# Fitting a nanobody to a helical face of FlgN

How does a protein cover a greasy surface that has charges along its edges? Nonpolar side chains favor burial, while charged ones give up their water reluctantly unless a partner takes its place. That was the problem posed by a largely helical site on the flagellar biosynthesis protein FlgN, from an unclassified member of the Spirochaetota.

The target sequence was: MQPDLLAKRIRENLVSQKKRLEDYLKILEVEEEDILKVDADKLVSHINLEKDIIEDISSFKRILEPLEKMYDSSPYKKDESLFSLKSSLDKLTSEVKIKSNKNKEKLGVVIEKIKIDLNKVNNKNRMFGSYANSVDSKHIDIRS

The starting nanobody was: EVQLVESGGGLVQAGGSLRLSCVASGIIDEETILAWYRQPPGNERDWVATIFGGMTAYADSVKGRFTVSRDNAKNTLYLQMNSLEPEDTATYYCWDFDGLIWGQGTLVTVSS

Modelled complex:
Amino acid sequence: MQPDLLAKRIRENLVSQKKRLEDYLKILEVEEEDILKVDADKLVSHINLEKDIIEDISSFKRILEPLEKMYDSSPYKKDESLFSLKSSLDKLTSEVKIKSNKNKEKLGVVIEKIKIDLNKVNNKNRMFGSYANSVDSKHIDIRS
Amino acid sequence: EVQLVESGGGLVQAGGSLRLSCVASGIIDEETILAWYRQPPGNERDWVATIFGGMTAYADSVKGRFTVSRDNAKNTLYLQMNSLEPEDTATYYCWDFDGLIWGQGTLVTVSS
Repeated sequence: MQPDLLAKRIRENLVSQKKRLEDYLKILEVEEEDILKVDADKLVSHINLEKDIIEDISSFKRILEPLEKMYDSSPYKKDESLFSLKSSLDKLTSEVKIKSNKNKEKLGVVIEKIKIDLNKVNNKNRMFGSYANSVDSKHIDIRS
Repeated sequence: EVQLVESGGGLVQAGGSLRLSCVASGIIDEETILAWYRQPPGNERDWVATIFGGMTAYADSVKGRFTVSRDNAKNTLYLQMNSLEPEDTATYYCWDFDGLIWGQGTLVTVSS
């Protein structure tokens, strides 16, 4: 086994992980543009996206940590471009996390508005049901 | 893609030894990166050891007690576990970095 082959495998993983984080950032940018369109499906979509992001970030660390430990203990001269690539990956990881959290906060505000509006409709329906059963003074009948 | 089948788990007393095996359905060679992970009851999977050609790396918690090795002719990865402690109790999985597939695991229980 040669350290340059290990360096090649580390580089391939860093590039692949960076590409996936760049794709997540693009998806989050599109999500942000659509946040003002109130849709319950967007919350479910974001929850799934957030899960994928968290799982991928955890997996990236799990894959890289053993390889980096092997590489650092190697007697050969280290490839300094791997440090630059790793730093770029760390920065991109932070950007994705920040953007995901901001989008989650914006969605939370929209979803809370939906909950308030649904409660108003349900209250009107209960009042209408009570009014329609005015001789049965306090109760709402539930019919299927 | 590579399928992996772990074996060799069982019940062992603290201070004892156990050797795990992982047979790969595909060819393994000096360019194959293979690893052992373990999942203690109620916890996430933790990295244990990795082998890549002649190079190995170990988690600090097992260094000096566990040895990873492989036999490319038999498409088999091994984990020799010595000086076992109750904290080593877990289901052990082998993993191919390129295959992204886990085996079923083999349970190791270390009694005090």

Residues were numbered sequentially along each chain, without an antibody numbering scheme. All structures were computed, and effects on binding were judged by a model's score for the interface, with nothing measured.

In the starting model, the binder's CDR2 loop lay against target M1, L5, L6 and M70, while CDR3 met target I63, P66 and L67. Binder D98 and D60 formed salt bridges with target R9 and K69, respectively. Each variant was built on the running best and compared with it.

## F97Y and L100M

The first variant paired F97Y with L100M in CDR3, and it was predicted to improve binding. Tyrosine kept the ring against target I63 and L67 but left P66. Methionine brushed target I63, where leucine had made no steady contact. Neither mutation could be credited alone, and both were carried forward.

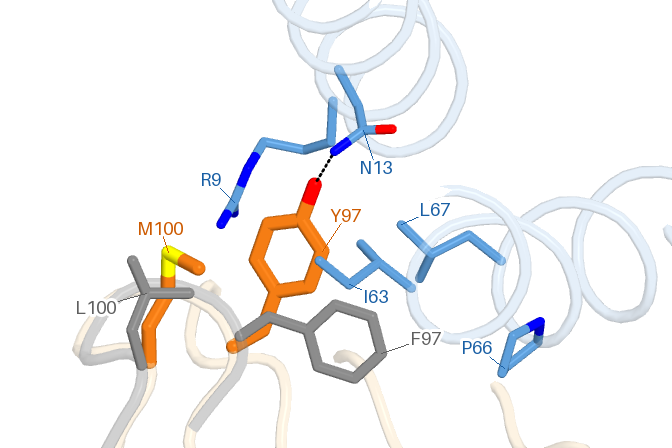
F97Y and L100M near target R9, I63, P66 and L67, with old side chains in gray, new ones in orange and target residues in blue. In every panel, a dashed line is a polar contact in that particular model; some don't hold up in repeat predictions, and the text doesn't count them.

## D98S

With D98S, also in CDR3, predicted binding was far weaker. Aspartate had formed the salt bridge with target R9, and with serine there the model could not place the binder reliably. Serine was perhaps too short to engage the arginine, and D98 stayed.

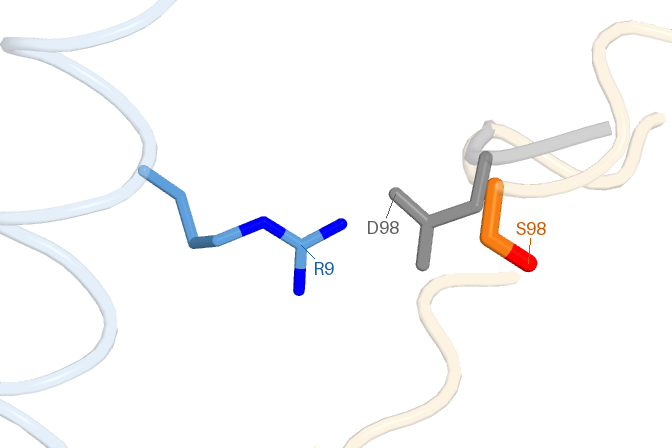
D98S beside target R9, with the variant laid onto the earlier pose.

## E31M and Y97E

E31M in CDR1, together with Y97E, scored below the running best. Binder M31 kept a backbone hydrogen bond to target R9 and added packing against L5. Binder E97 only grazed target R9 and I63, where tyrosine had covered I63 and L67. Trading a ring for a charge beside those nonpolar residues was the likelier cost.

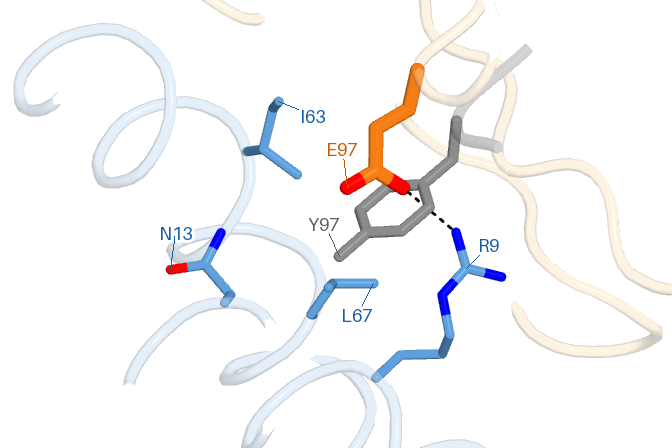
Y97E near target R9, I63 and L67.

## Y97W and D98S

Combining Y97W with D98S was predicted to be severely damaging. The old residues had met target I63, L67 and R9, but the variant found no dependable binding position. Because D98S had done this by itself, the result said little about tryptophan.

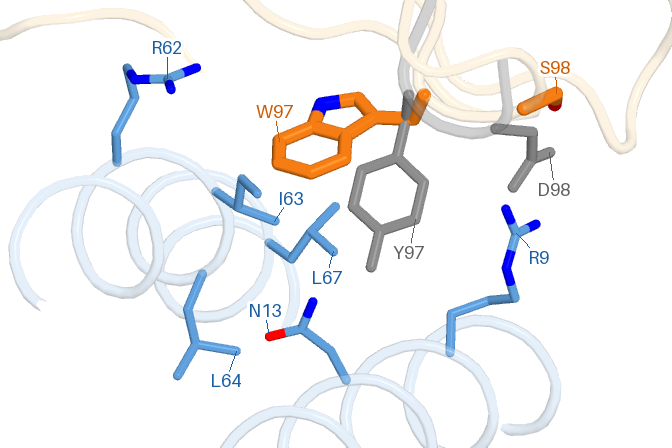
Y97W and D98S, overlaid on the earlier pose, near target R9, I63 and L67.

## E30N and Y97R

A variant carrying E30N in CDR1 and Y97R was far inferior by the score. Its placement was uncertain, so new contacts could not be read. Binder E30 had only skimmed target Q2, whereas Y97 had rested on target I63 and L67, which made the arginine the stronger suspect.

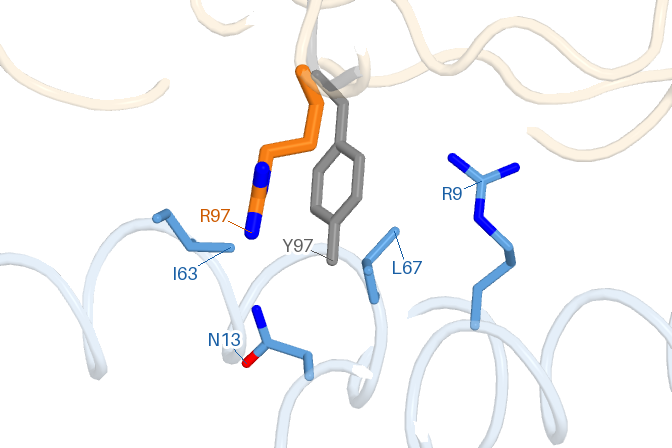
Y97R near target R9, I63 and L67, superimposed on the earlier pose.

## T50S, G53R and Y97D

The CDR2 mutations T50S and G53R, joined by Y97D, were predicted to impair binding greatly. Binder T50 had leaned on target M70, and G53 had just reached target Q2. No convincing complex remained. Aspartate probably suited the tyrosine's nonpolar neighbors poorly, although any of the three mutations could have contributed.

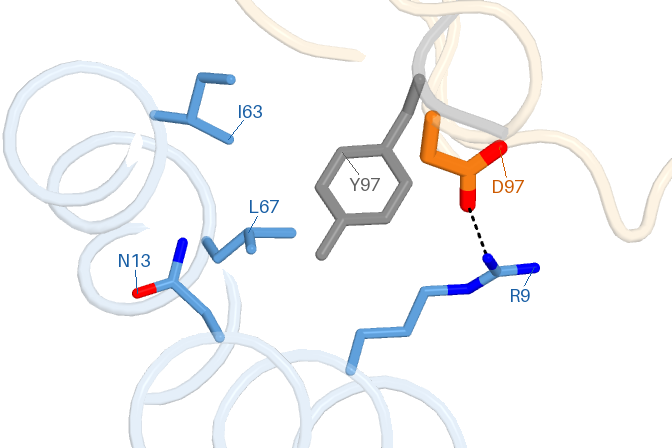
Y97D with target R9, I63 and L67.

## Y97R

On its own, Y97R scored far below the running best. The ring that had covered target I63 and L67 was gone, and the model could not settle on an arrangement. This mutation was therefore sufficient for the loss, plausibly because it put a positive charge beside a hydrophobic patch and near target R9.

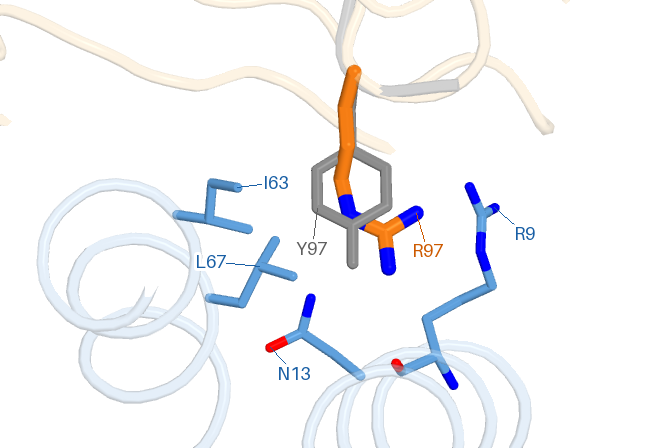
Y97R laid onto the earlier pose, beside target R9, N13, I63 and L67.

## T50L and F52L

Predicted binding was stronger with T50L and F52L in CDR2. Threonine had reached only target M70, while leucine at 50 spanned I63, P66, L67 and M70. Binder L52 kept the ring's contacts with target L5, L6, R9 and M70, so fuller nonpolar coverage from position 50 seemed the likelier explanation, though it was not isolated.

Elsewhere, binder I33 gained target I63, binder W95 gained target S59 and R62, and binder Y97 lost target L67. This variant became the running best.

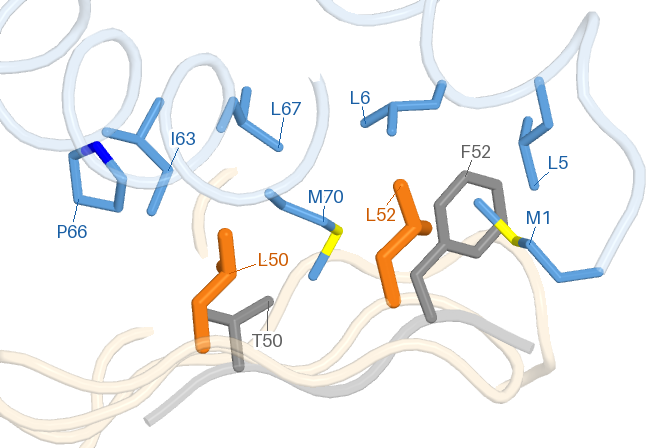
T50L and F52L among target L5, L6, I63, P66, L67 and M70.

## W95F

W95F, at the base of CDR3, was predicted to be advantageous. Tryptophan had lain against target S59, R62 and I63, and the smaller phenylalanine kept only I63. The whole binder shifted, and its framework E44 formed a salt bridge with target R62.

The shift also brought binder D46 near the like charge of target E65, and it cost binder E31 its hold on target L5 and R9. Binder I33 exchanged target I63 for L5. The smaller ring may have allowed better seating overall, and F95 was kept.

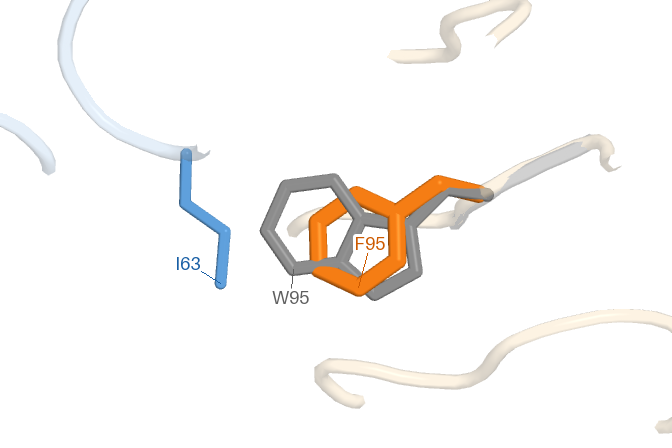
W95F beside target I63, with the old binder laid onto the new pose.

## L50T and Y97F

L50T and Y97F restored two starting residues, and predicted binding was much weaker. Position 50 lost target P66 and L67, keeping only M70. Binder F97 still covered target I63 and L67 and added P66, but it lacked the hydrogen bond that Y97 by then made to the I63 backbone. Either loss could have mattered.

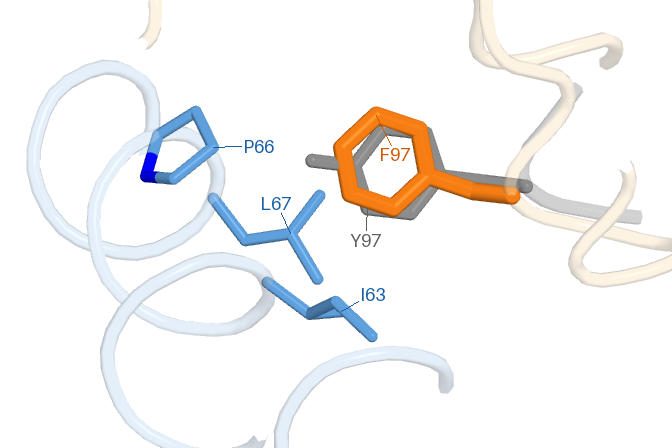
Y97F against target I63, P66 and L67.

## D98N

D98N was predicted to be tolerated, scoring about level with the running best. Asparagine gave up the salt bridge but still lay against target R9. Set beside the earlier serine result, this suggested that size or shape mattered more here than charge, although the pose had since moved. D98 was retained.

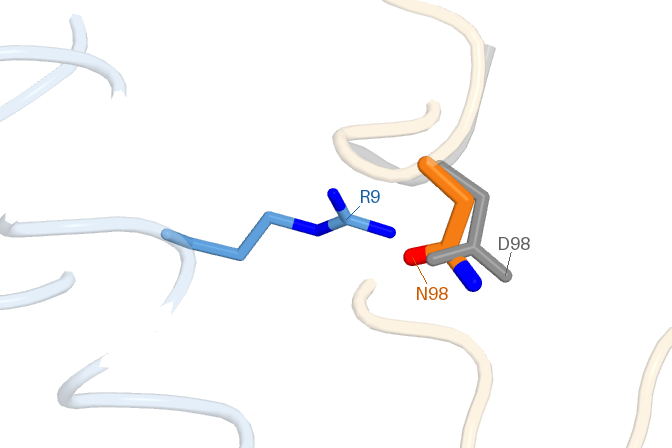
D98N next to target R9.

## T56S, Y58M and F95M

T56S and Y58M in CDR2, combined with F95M, were inferior by the score. Position 56 still grazed target M70, binder M58 gained a backbone hydrogen bond to target K69, and binder M95 still met target I63. These local contacts did not explain the decline, though framework W47 did lose its hydrogen bond and packing with target E65.

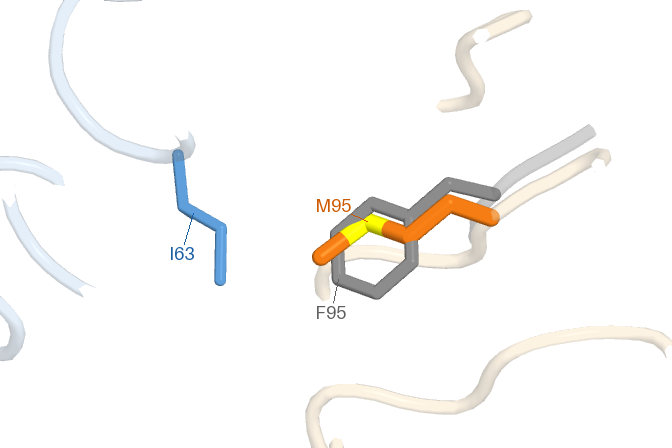
F95M beside target I63.

## E30G and E31D

The CDR1 pair E30G and E31D left predicted binding essentially unchanged. Position 30 skimmed target Q2 before and after, while position 31 traded faint contacts with target M1 and L5 for equally faint ones with Q2 and L5. So loose an association apparently left little to lose, and the pair was not adopted.

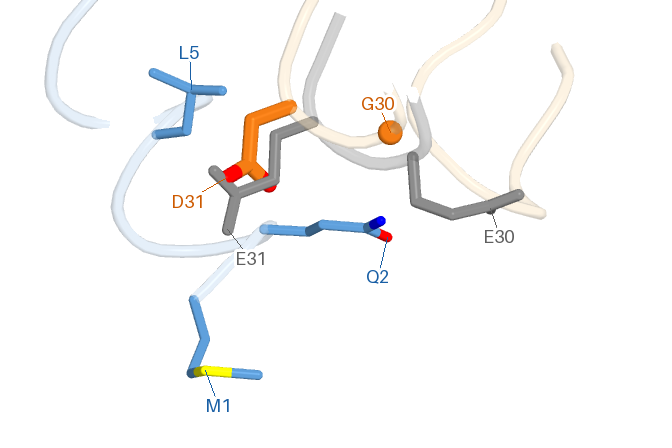
E30G and E31D near target M1, Q2 and L5.

## Y58T and Y97M

Together, Y58T and Y97M were predicted to impair binding. Binder T58 made a backbone hydrogen bond to target K69, which tyrosine had hardly reached. Binder M97 preserved the packing on target I63 and L67 but lost the hydrogen bond to the I63 backbone, and binder W47 lost its bond to target E65. Nonpolar bulk alone may not have replaced Y97.

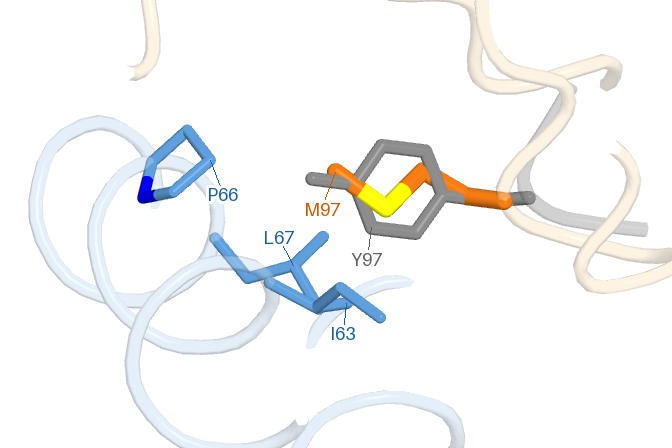
Y97M against target I63, P66 and L67.

## I33V, T56K and Y97R

The variant with I33V in CDR1, T56K and Y97R scored far below the running best. Binder I33 had contacted target L5, R9 and L67, T56 had brushed M70, and Y97 had held I63 and L67. No trustworthy pose emerged. Y97R had caused that alone before, so its companions could not be judged.

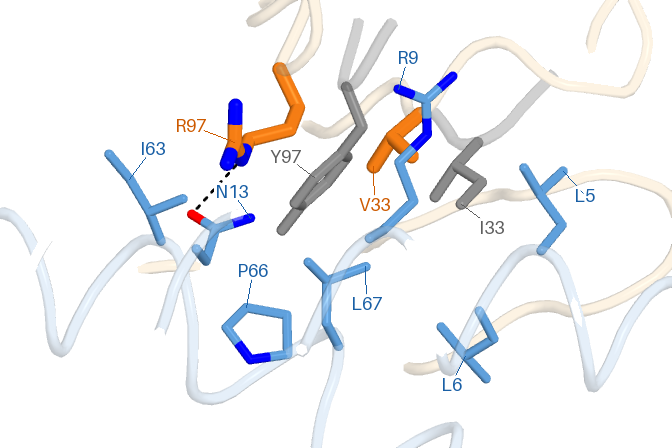
I33V and Y97R, overlaid on the earlier pose, near target L5, R9, I63 and L67.

## E31R and L52F

E31R with L52F was predicted to be neutral. Arginine hydrogen-bonded to target Q2, where glutamate had only grazed M1 and L5. Phenylalanine added target L5 and M70 to leucine's contacts with Q2 and L6. The extra contacts brought no clear predicted gain, and the running best stood.

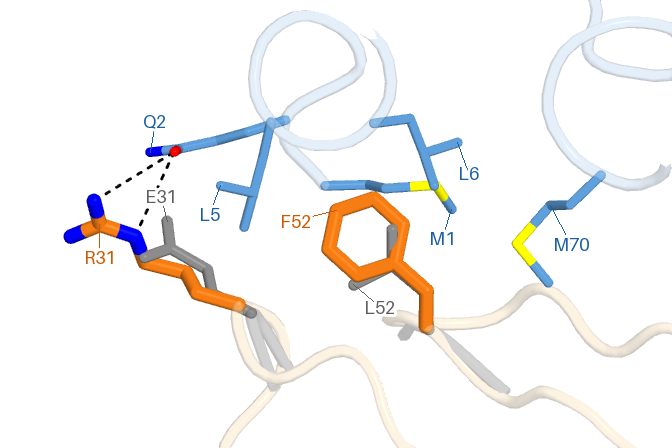
E31R and L52F among target M1, Q2, L5, L6 and M70.

## E30S

E30S scored about the same as the running best. Serine, like glutamate, scarcely reached target Q2, which suggested that this charge lay too far out to contribute. The mutation was not carried forward.

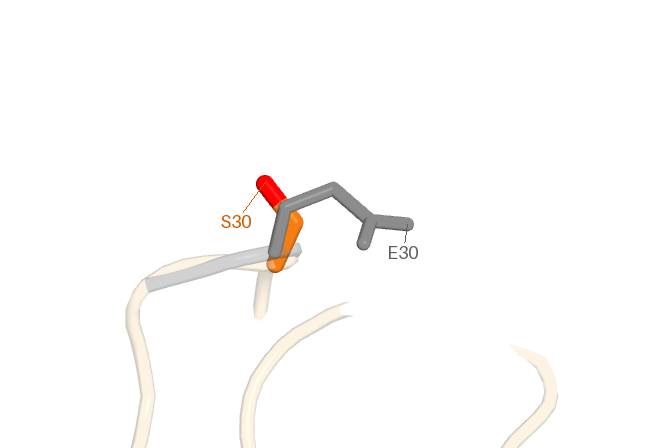
E30S, with no target residue close enough to be drawn.

## E31D, L50I and L52F

The combination of E31D, L50I and L52F was superior by the score. Binder D31 lay against target Q2 and hydrogen-bonded to its backbone, replacing glutamate's glancing contacts. Isoleucine kept leucine's coverage of target P66, L67 and M70, while phenylalanine extended from target Q2 and L6 to M1, L5 and M70. Binder Y97 also gained a backbone hydrogen bond to target R9.

E31D and L52F had each appeared in a neutral pair, so the gain may have come from isoleucine's shape or from the combination. All three were kept.

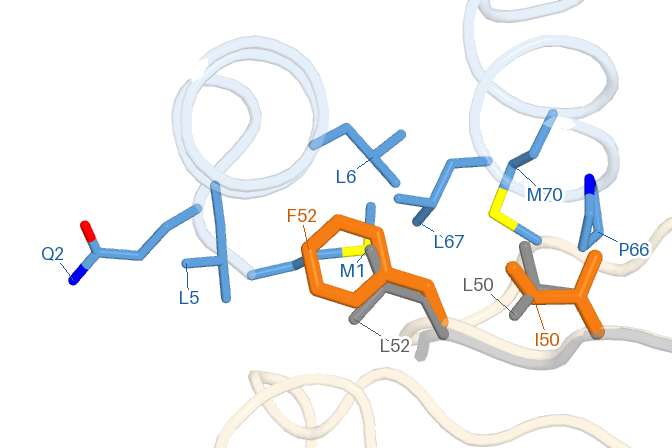
L50I and L52F against target M1, Q2, L5, L6, P66, L67 and M70.

## The accumulated mutations

That last variant was the overall best, with predicted binding far stronger than at the start and a confidently modelled interface. It carried E31D, T50I, W95F, F97Y and L100M, and position 52 had returned to phenylalanine.

Its sequence was: EVQLVESGGGLVQAGGSLRLSCVASGIIDEDTILAWYRQPPGNERDWVAIIFGGMTAYADSVKGRFTVSRDNAKNTLYLQMNSLEPEDTATYYCFDYDGMIWGQGTLVTVSS

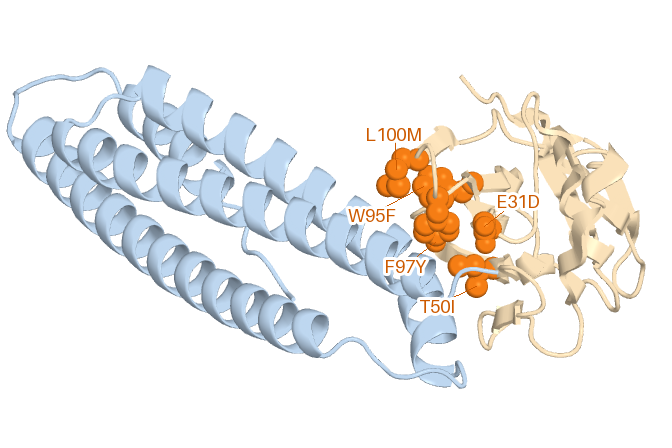
The final complex, with the target in pale blue, the binder in pale orange and side chains that differ from the start as orange spheres.

So what did this target want? The predictions favored a branched nonpolar side chain at binder position 50, over target P66, L67 and M70, and a hydrophobic one at 52, beside target L6. Around target I63 they favored phenylalanine over tryptophan at 95, and tyrosine at 97, which supplied both a ring and a hydrogen bond. Binder I33, W47 and M55 extended this nonpolar cover.

At the charged edge, the predictions favored aspartate or asparagine at 98, facing target R9. Binder E44 and D60 paired with target R62 and K69, though neither was varied, and positions 30 and 31 appeared permissive. The clearest things to avoid were serine at 98 and arginine at 97, and every variant with an acid at 97 also scored lower. Overall, the model preferred a binder that covered the greasy center and kept its charges at the rim.